# Interface substitutions in a nanobody against a DUF3630 family protein

A loop phenylalanine marks the binding site on the target, a DUF3630 family protein from Bacteroidota. All three complementarity-determining regions (CDRs) of the starting nanobody converge on it. The structures and binding effects described here are computed rather than measured, and may be mistaken.

Target sequence: MEISFQQIILPNNCIVNKNVFSTYDPEIEYSEEKSLAYLQEDLLQLEFKNLNLVIDLGWYGESRGNLGAFKIYVIKDFDWENPIKIETSKSQKEITLKLEQILSEIPN

Starting nanobody: QLQLVESGGGLVQAGGSMRLSCAASGTLDINGMGWHRQAPGKQRELVAKILSGGTKYDDSVKGRFTISRDNTKNTVYLQMNSLKVEDTAVYYCAAYILQPRPETYWGQGTQVTVSS

Each step modifies the parent sequence, the best design up to that point. Nanobody numbering is sequential, and residues belong to the binder unless labelled as the target's.

## Step 1: G53→A + E103→K

G53 in CDR2 shares a backbone hydrogen bond with target K49 and also bonds to target N52; E103 in CDR3 has no steady contact. Per the model, the pair probably enhances recognition of the target, and it is carried forward. A53 exchanges the target K49 bond for packing against target N50, S52 gains a backbone hydrogen bond to target N52, and R101 adds a salt bridge to target D42. Either a better-seated CDR2 or added positive charge near an acidic site could be responsible.

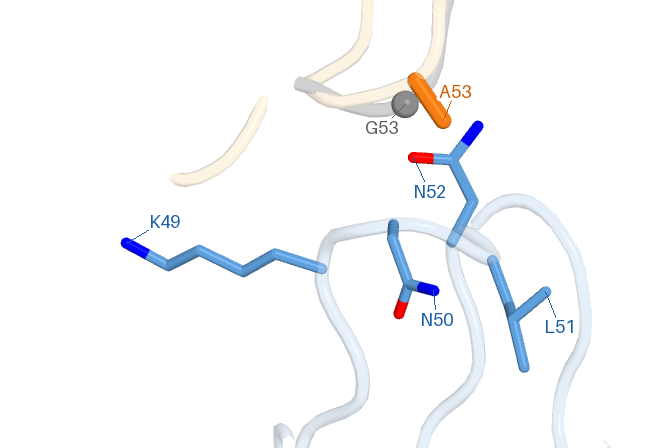
G53→A beside target K49, N50 and N52, with the old side chain gray, the new one orange and target residues blue. Here and below, any dashes link polar atoms that lie close in one sampled model; the description keeps to bonds found in a majority of the models.

## Step 2: N31→I + L98→H + Q99→E

N31 in CDR1 touches target F78. In CDR3, L98 lies against target E47, V54, F78 and W80, and Q99 against target N17. In predicted binding, the combination is a large step backward from the parent sequence. No reliable pose emerges, perhaps because histidine and glutamate suit a hydrophobic, acid-flanked patch poorly.

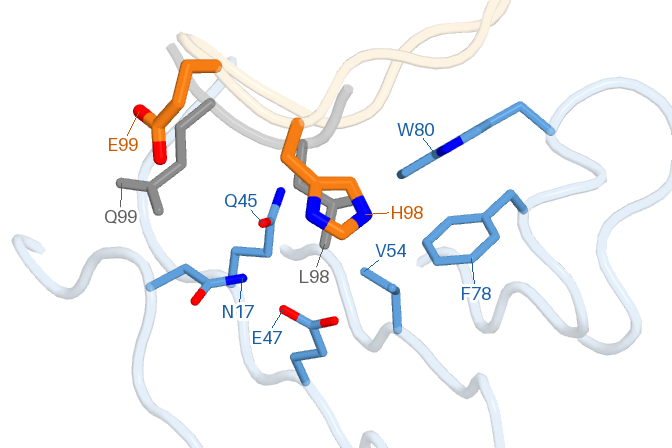
L98→H and Q99→E with target N17, V54, F78 and W80.

## Step 3: K49→R + L51→N + L98→Y

In CDR2, K49 hydrogen-bonds to the target D77 backbone and L51 contacts target N52, D77 and F78; L98 covers target V54. Introduced together, these substitutions severely compromise predicted affinity. R49 forms a salt bridge with target D77, N51 bonds to target N52, and Y98 retains leucine's contacts. However, S52 and A53 lose their backbone bonds to target N52, suggesting that CDR2 is displaced.

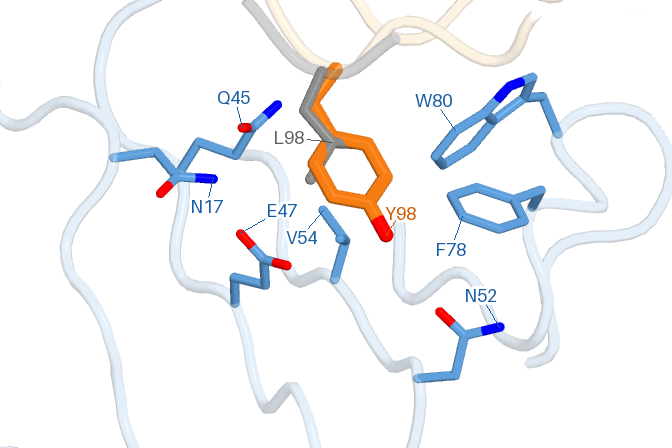
L98→Y among target Q45, E47, V54, F78 and W80.

## Step 4: Y96→L + Q99→Y + R101→K

Y96 in CDR3 rests on target F78, Q99 meets target N17, and R101 pairs with target E41 and D42. The modelled interaction loses much of the parent sequence's strength. The variant cannot be placed confidently; losing the ring at 96 or arginine's broad charged group may contribute.

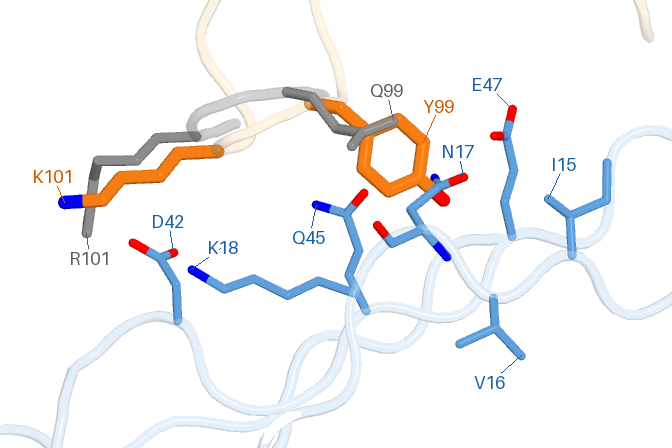
R101→K and Q99→Y, overlaid on the parent pose, near target N17 and D42.

## Step 5: K49→Q + Y96→R

K49 and Y96 engage the neighbouring target residues D77 and F78. The predicted outcome is a strongly destabilized complex. Its geometry is uncertain, possibly because both substitutions loosen the hold on one target loop.

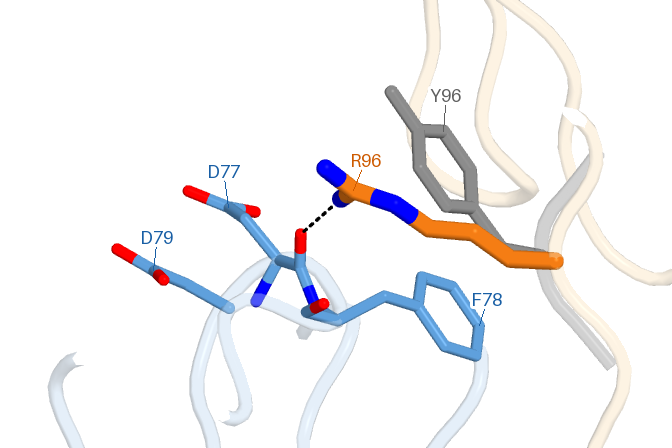
Y96→R beside target D77, F78 and D79.

## Step 6: Y96→N + P100→L

Y96 contacts target F78, whereas P100 has no steady partner. According to the model, the pair probably impairs recognition severely. No dependable arrangement results, so lost aromatic packing and lost proline rigidity both remain possible causes.

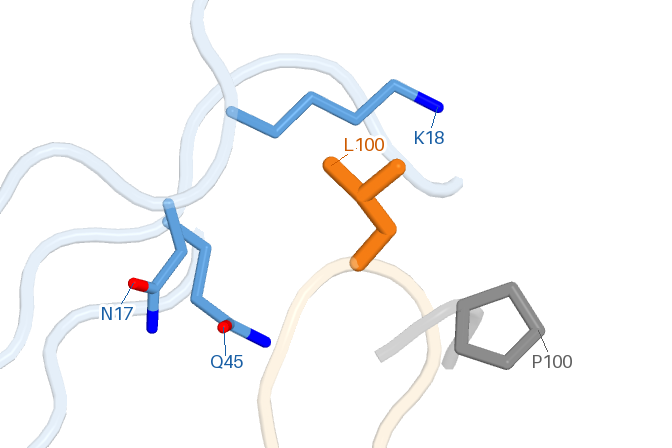
P100→L, overlaid on the parent pose, near target N17, K18 and Q45.

## Step 7: L51→S + P102→L

L51 spans target N52, D77 and F78, and P102 touches target W80. For computed binding, this is a step backward from the parent sequence. L102 reaches target D56 and T104 bonds to target W80, but S51 keeps only target F78, and the CDR2 backbone bonds to target N52 disappear. The CDR2 losses plausibly outweigh the CDR3 gains.

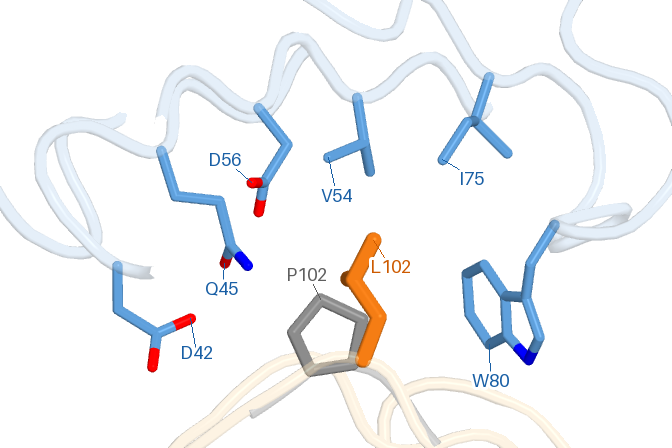
P102→L with target D56, I75 and W80.

## Step 8: Y96→R + R101→I

Y96 leans on target F78, and R101 forms salt bridges with target E41 and D42. Placed in the binder, these substitutions give a much lower expected affinity. The binding mode is unresolved, but isoleucine cannot form salt bridges, which may explain part of the loss.

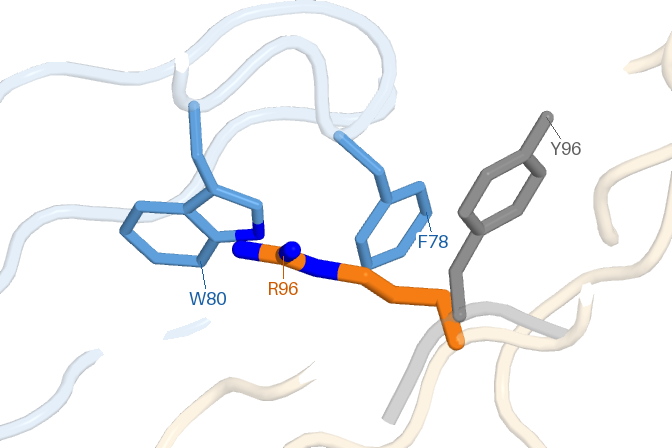
Y96→R, overlaid on the parent pose, beside target F78 and W80.

## Step 9: Y96→I + L98→G

Both original residues contact target F78, with L98 extending to target E47, V54 and W80. The variant's predicted interaction is far weaker than that of the parent sequence. No trustworthy pose is found; glycine presumably leaves the hydrophobic patch uncovered.

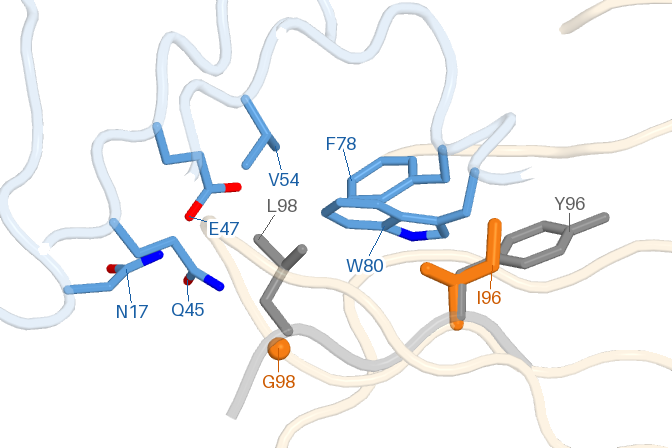
L98→G and Y96→I, overlaid on the parent pose, with target V54, F78 and W80.

## Step 10: S52→N + Q99→L + P102→R

S52 touches target K49 and bonds through its backbone to target N52; Q99 meets target N17, and P102 target W80. The computed outcome is a stabilized complex, and this variant becomes the parent sequence. Binder N52 adds a hydrogen bond to target E47, while L99 stays against target N17. R102 lies along target Y73, I75 and W80 and forms a salt bridge with target D56, and T104 bonds to target W80. Arginine's long stem and charged tip seem well matched to this surface, although no substitution is tested alone.

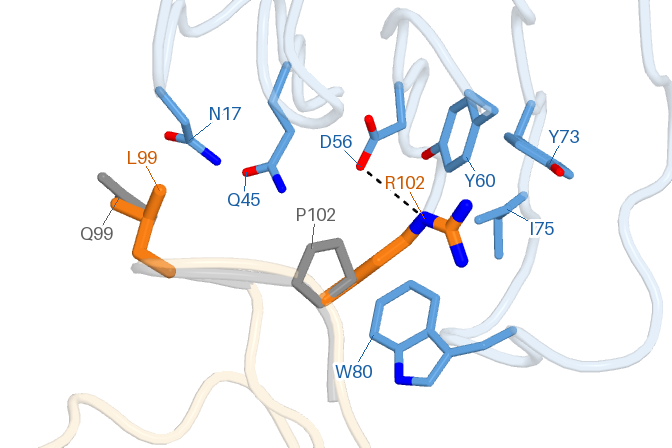
P102→R and Q99→L with target N17, D56, Y73, I75 and W80.

## Step 11: N31→K + R102→L

N31 adjoins target F78, and R102 engages target D56, Y73, I75 and W80. The model indicates that the pair probably impairs recognition. K31 gains a salt bridge with target E47 but approaches the positive target K49, while L102 loses the charge pairing and target Y73 and I75. Repulsion and reduced coverage could both contribute.

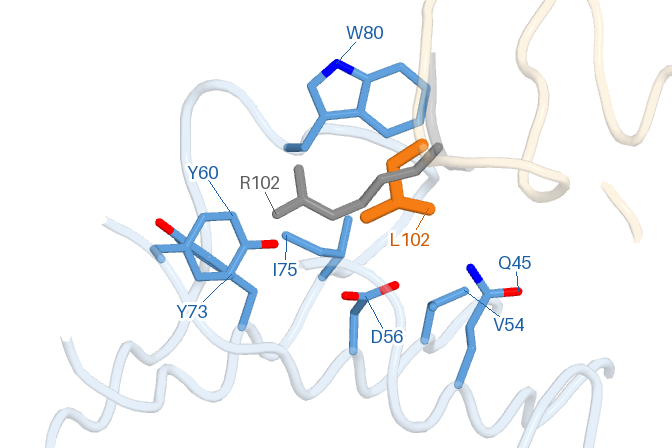
R102→L facing target D56, Y73, I75 and W80.

## Step 12: K56→E + L98→Y

K56 in CDR2 forms a salt bridge with target D77, and L98 occupies the patch around target V54. In terms of predicted binding, the variant falls far behind the parent sequence. Its placement is unreliable; glutamate likely repels target D77, and tyrosine may be too bulky.

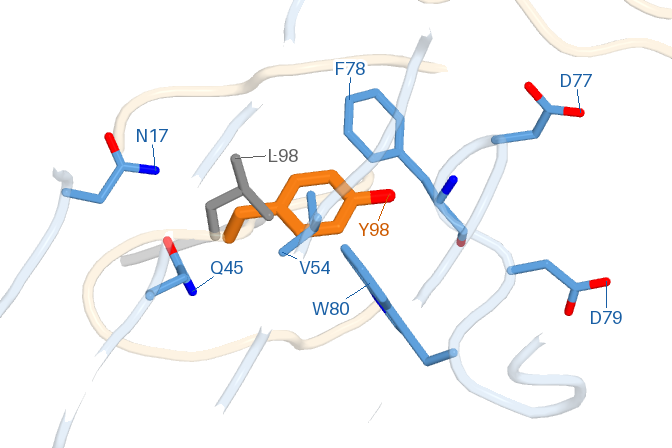
L98→Y, overlaid on the parent pose, near target V54, F78 and W80.

## Step 13: N31→F + L51→H + N52→S

N31 and L51 both touch target F78, and binder N52 bonds to target E47. With these substitutions, modelled affinity is heavily compromised and the pose is uncertain. Earlier parent sequences tolerate S52, so crowding by the new rings is the likelier cause.

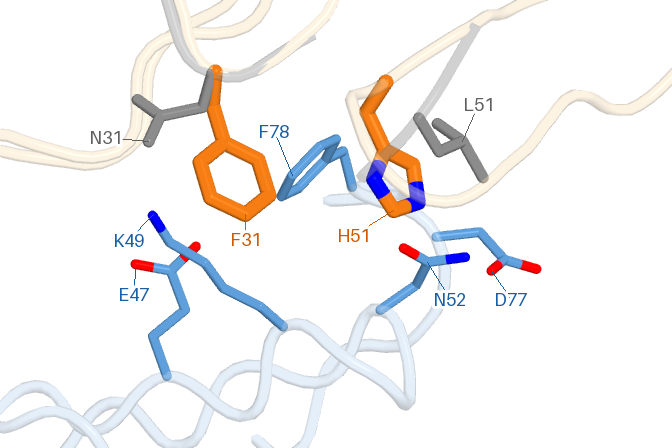
L51→H and N31→F, overlaid on the parent pose, around target N52, D77 and F78.

## Step 14: L51→Y + P100→H

L51 sits against target N52, D77 and F78, while P100 only grazes target D42. The computed interaction loses considerable strength against the parent sequence. No credible pose is available to explain this, though tyrosine may overfill leucine's space.

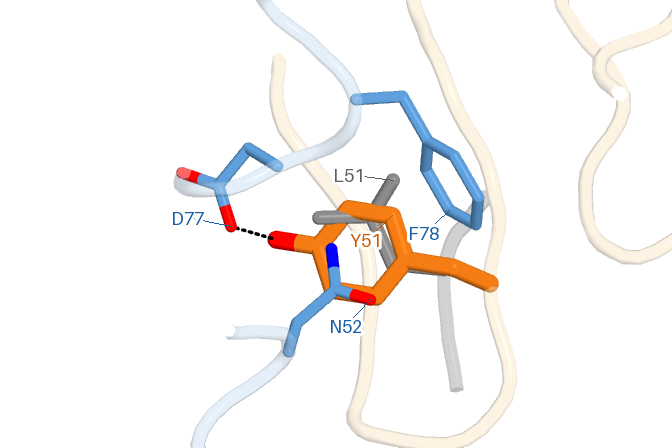
L51→Y beside target N52, D77 and F78.

## Step 15: L98→A + R102→L

L98 and R102 together cover target V54, Y73, I75, F78 and W80. The expected outcome is a greatly destabilized complex. A98 keeps only its backbone bond to target Q45, and L102 touches only target D56. N31 replaces binder N52 in bonding to target E47, and R101 loses its salt bridge to target D42. The drop exceeds that of step 11, which shares R102→L, suggesting that L98 packing matters.

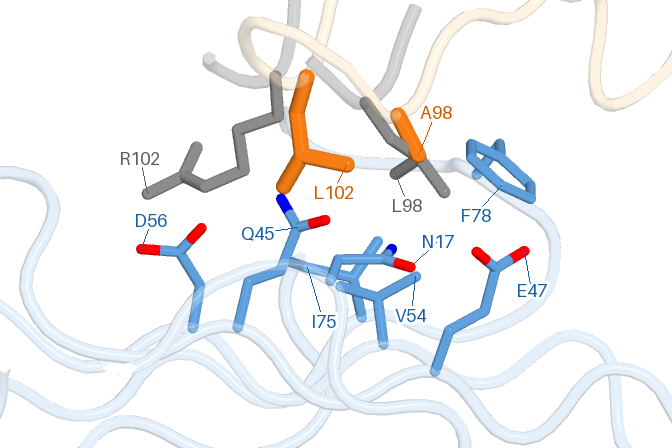
L98→A and R102→L with target Q45, V54, D56 and F78.

## Step 16: N52→L + L98→I

Binder N52 hydrogen-bonds to target E47, and L98 contacts target Q45, E47, V54, F78 and W80. Per the model, the pair probably weakens recognition sharply, leaving no well-defined pose. Leucine cannot supply asparagine's side-chain hydrogen bond, and β-branched isoleucine may fit poorly.

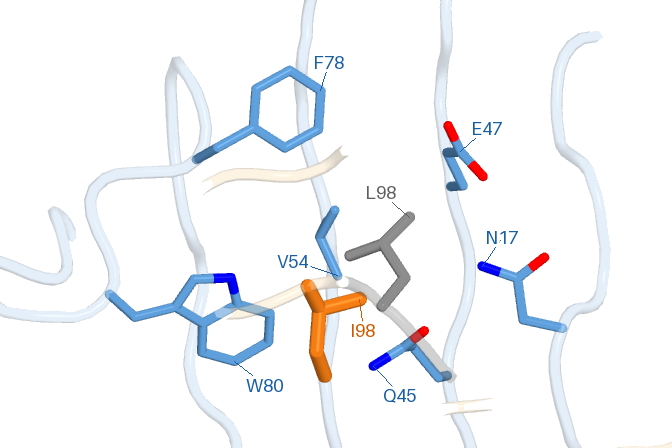
L98→I among target Q45, E47, V54, F78 and W80.

## Final design

The best design comes from step 10 and carries S52→N + G53→A + Q99→L + P102→R + E103→K. Its predicted binding is far better than that of the starting nanobody, with moderate confidence in the interface.

Final sequence: QLQLVESGGGLVQAGGSMRLSCAASGTLDINGMGWHRQAPGKQRELVAKILNAGTKYDDSVKGRFTISRDNTKNTVYLQMNSLKVEDTAVYYCAAYILLPRRKTYWGQGTQVTVSS

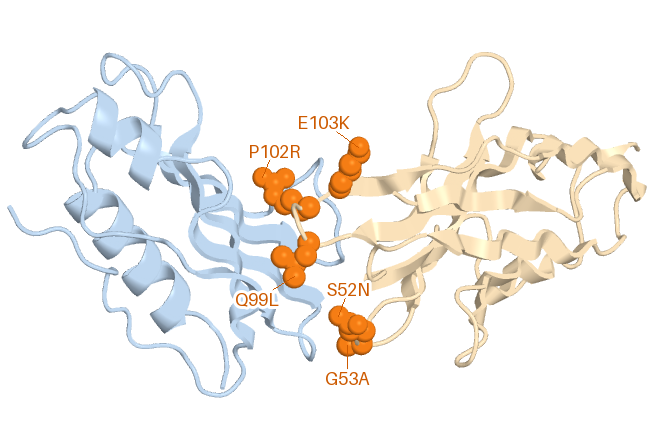
The final complex, with the target pale blue, the binder pale orange and side chains that differ from the start as orange spheres.

## What the target favors

Substitutions always occur in groups here, so individual preferences are inferred. The predictions favor a close-fitting hydrophobic centre around target F78, formed by leucines at 51 and 98 and tyrosine at 96, with compact N31 alongside. Around it they favor positive side chains: K49 and K56 at target D77, R101 at target E41 and D42, and R102 reaching across target W80 to target D56. In CDR2, asparagine at 52 and alanine at 53 support hydrogen bonding to target E47 and N52.

The predictions argue against replacing Y96, resizing or reshaping either leucine, and removing or reversing those positive charges. They also disfavor new contacts gained at the expense of the CDR2 backbone bonds.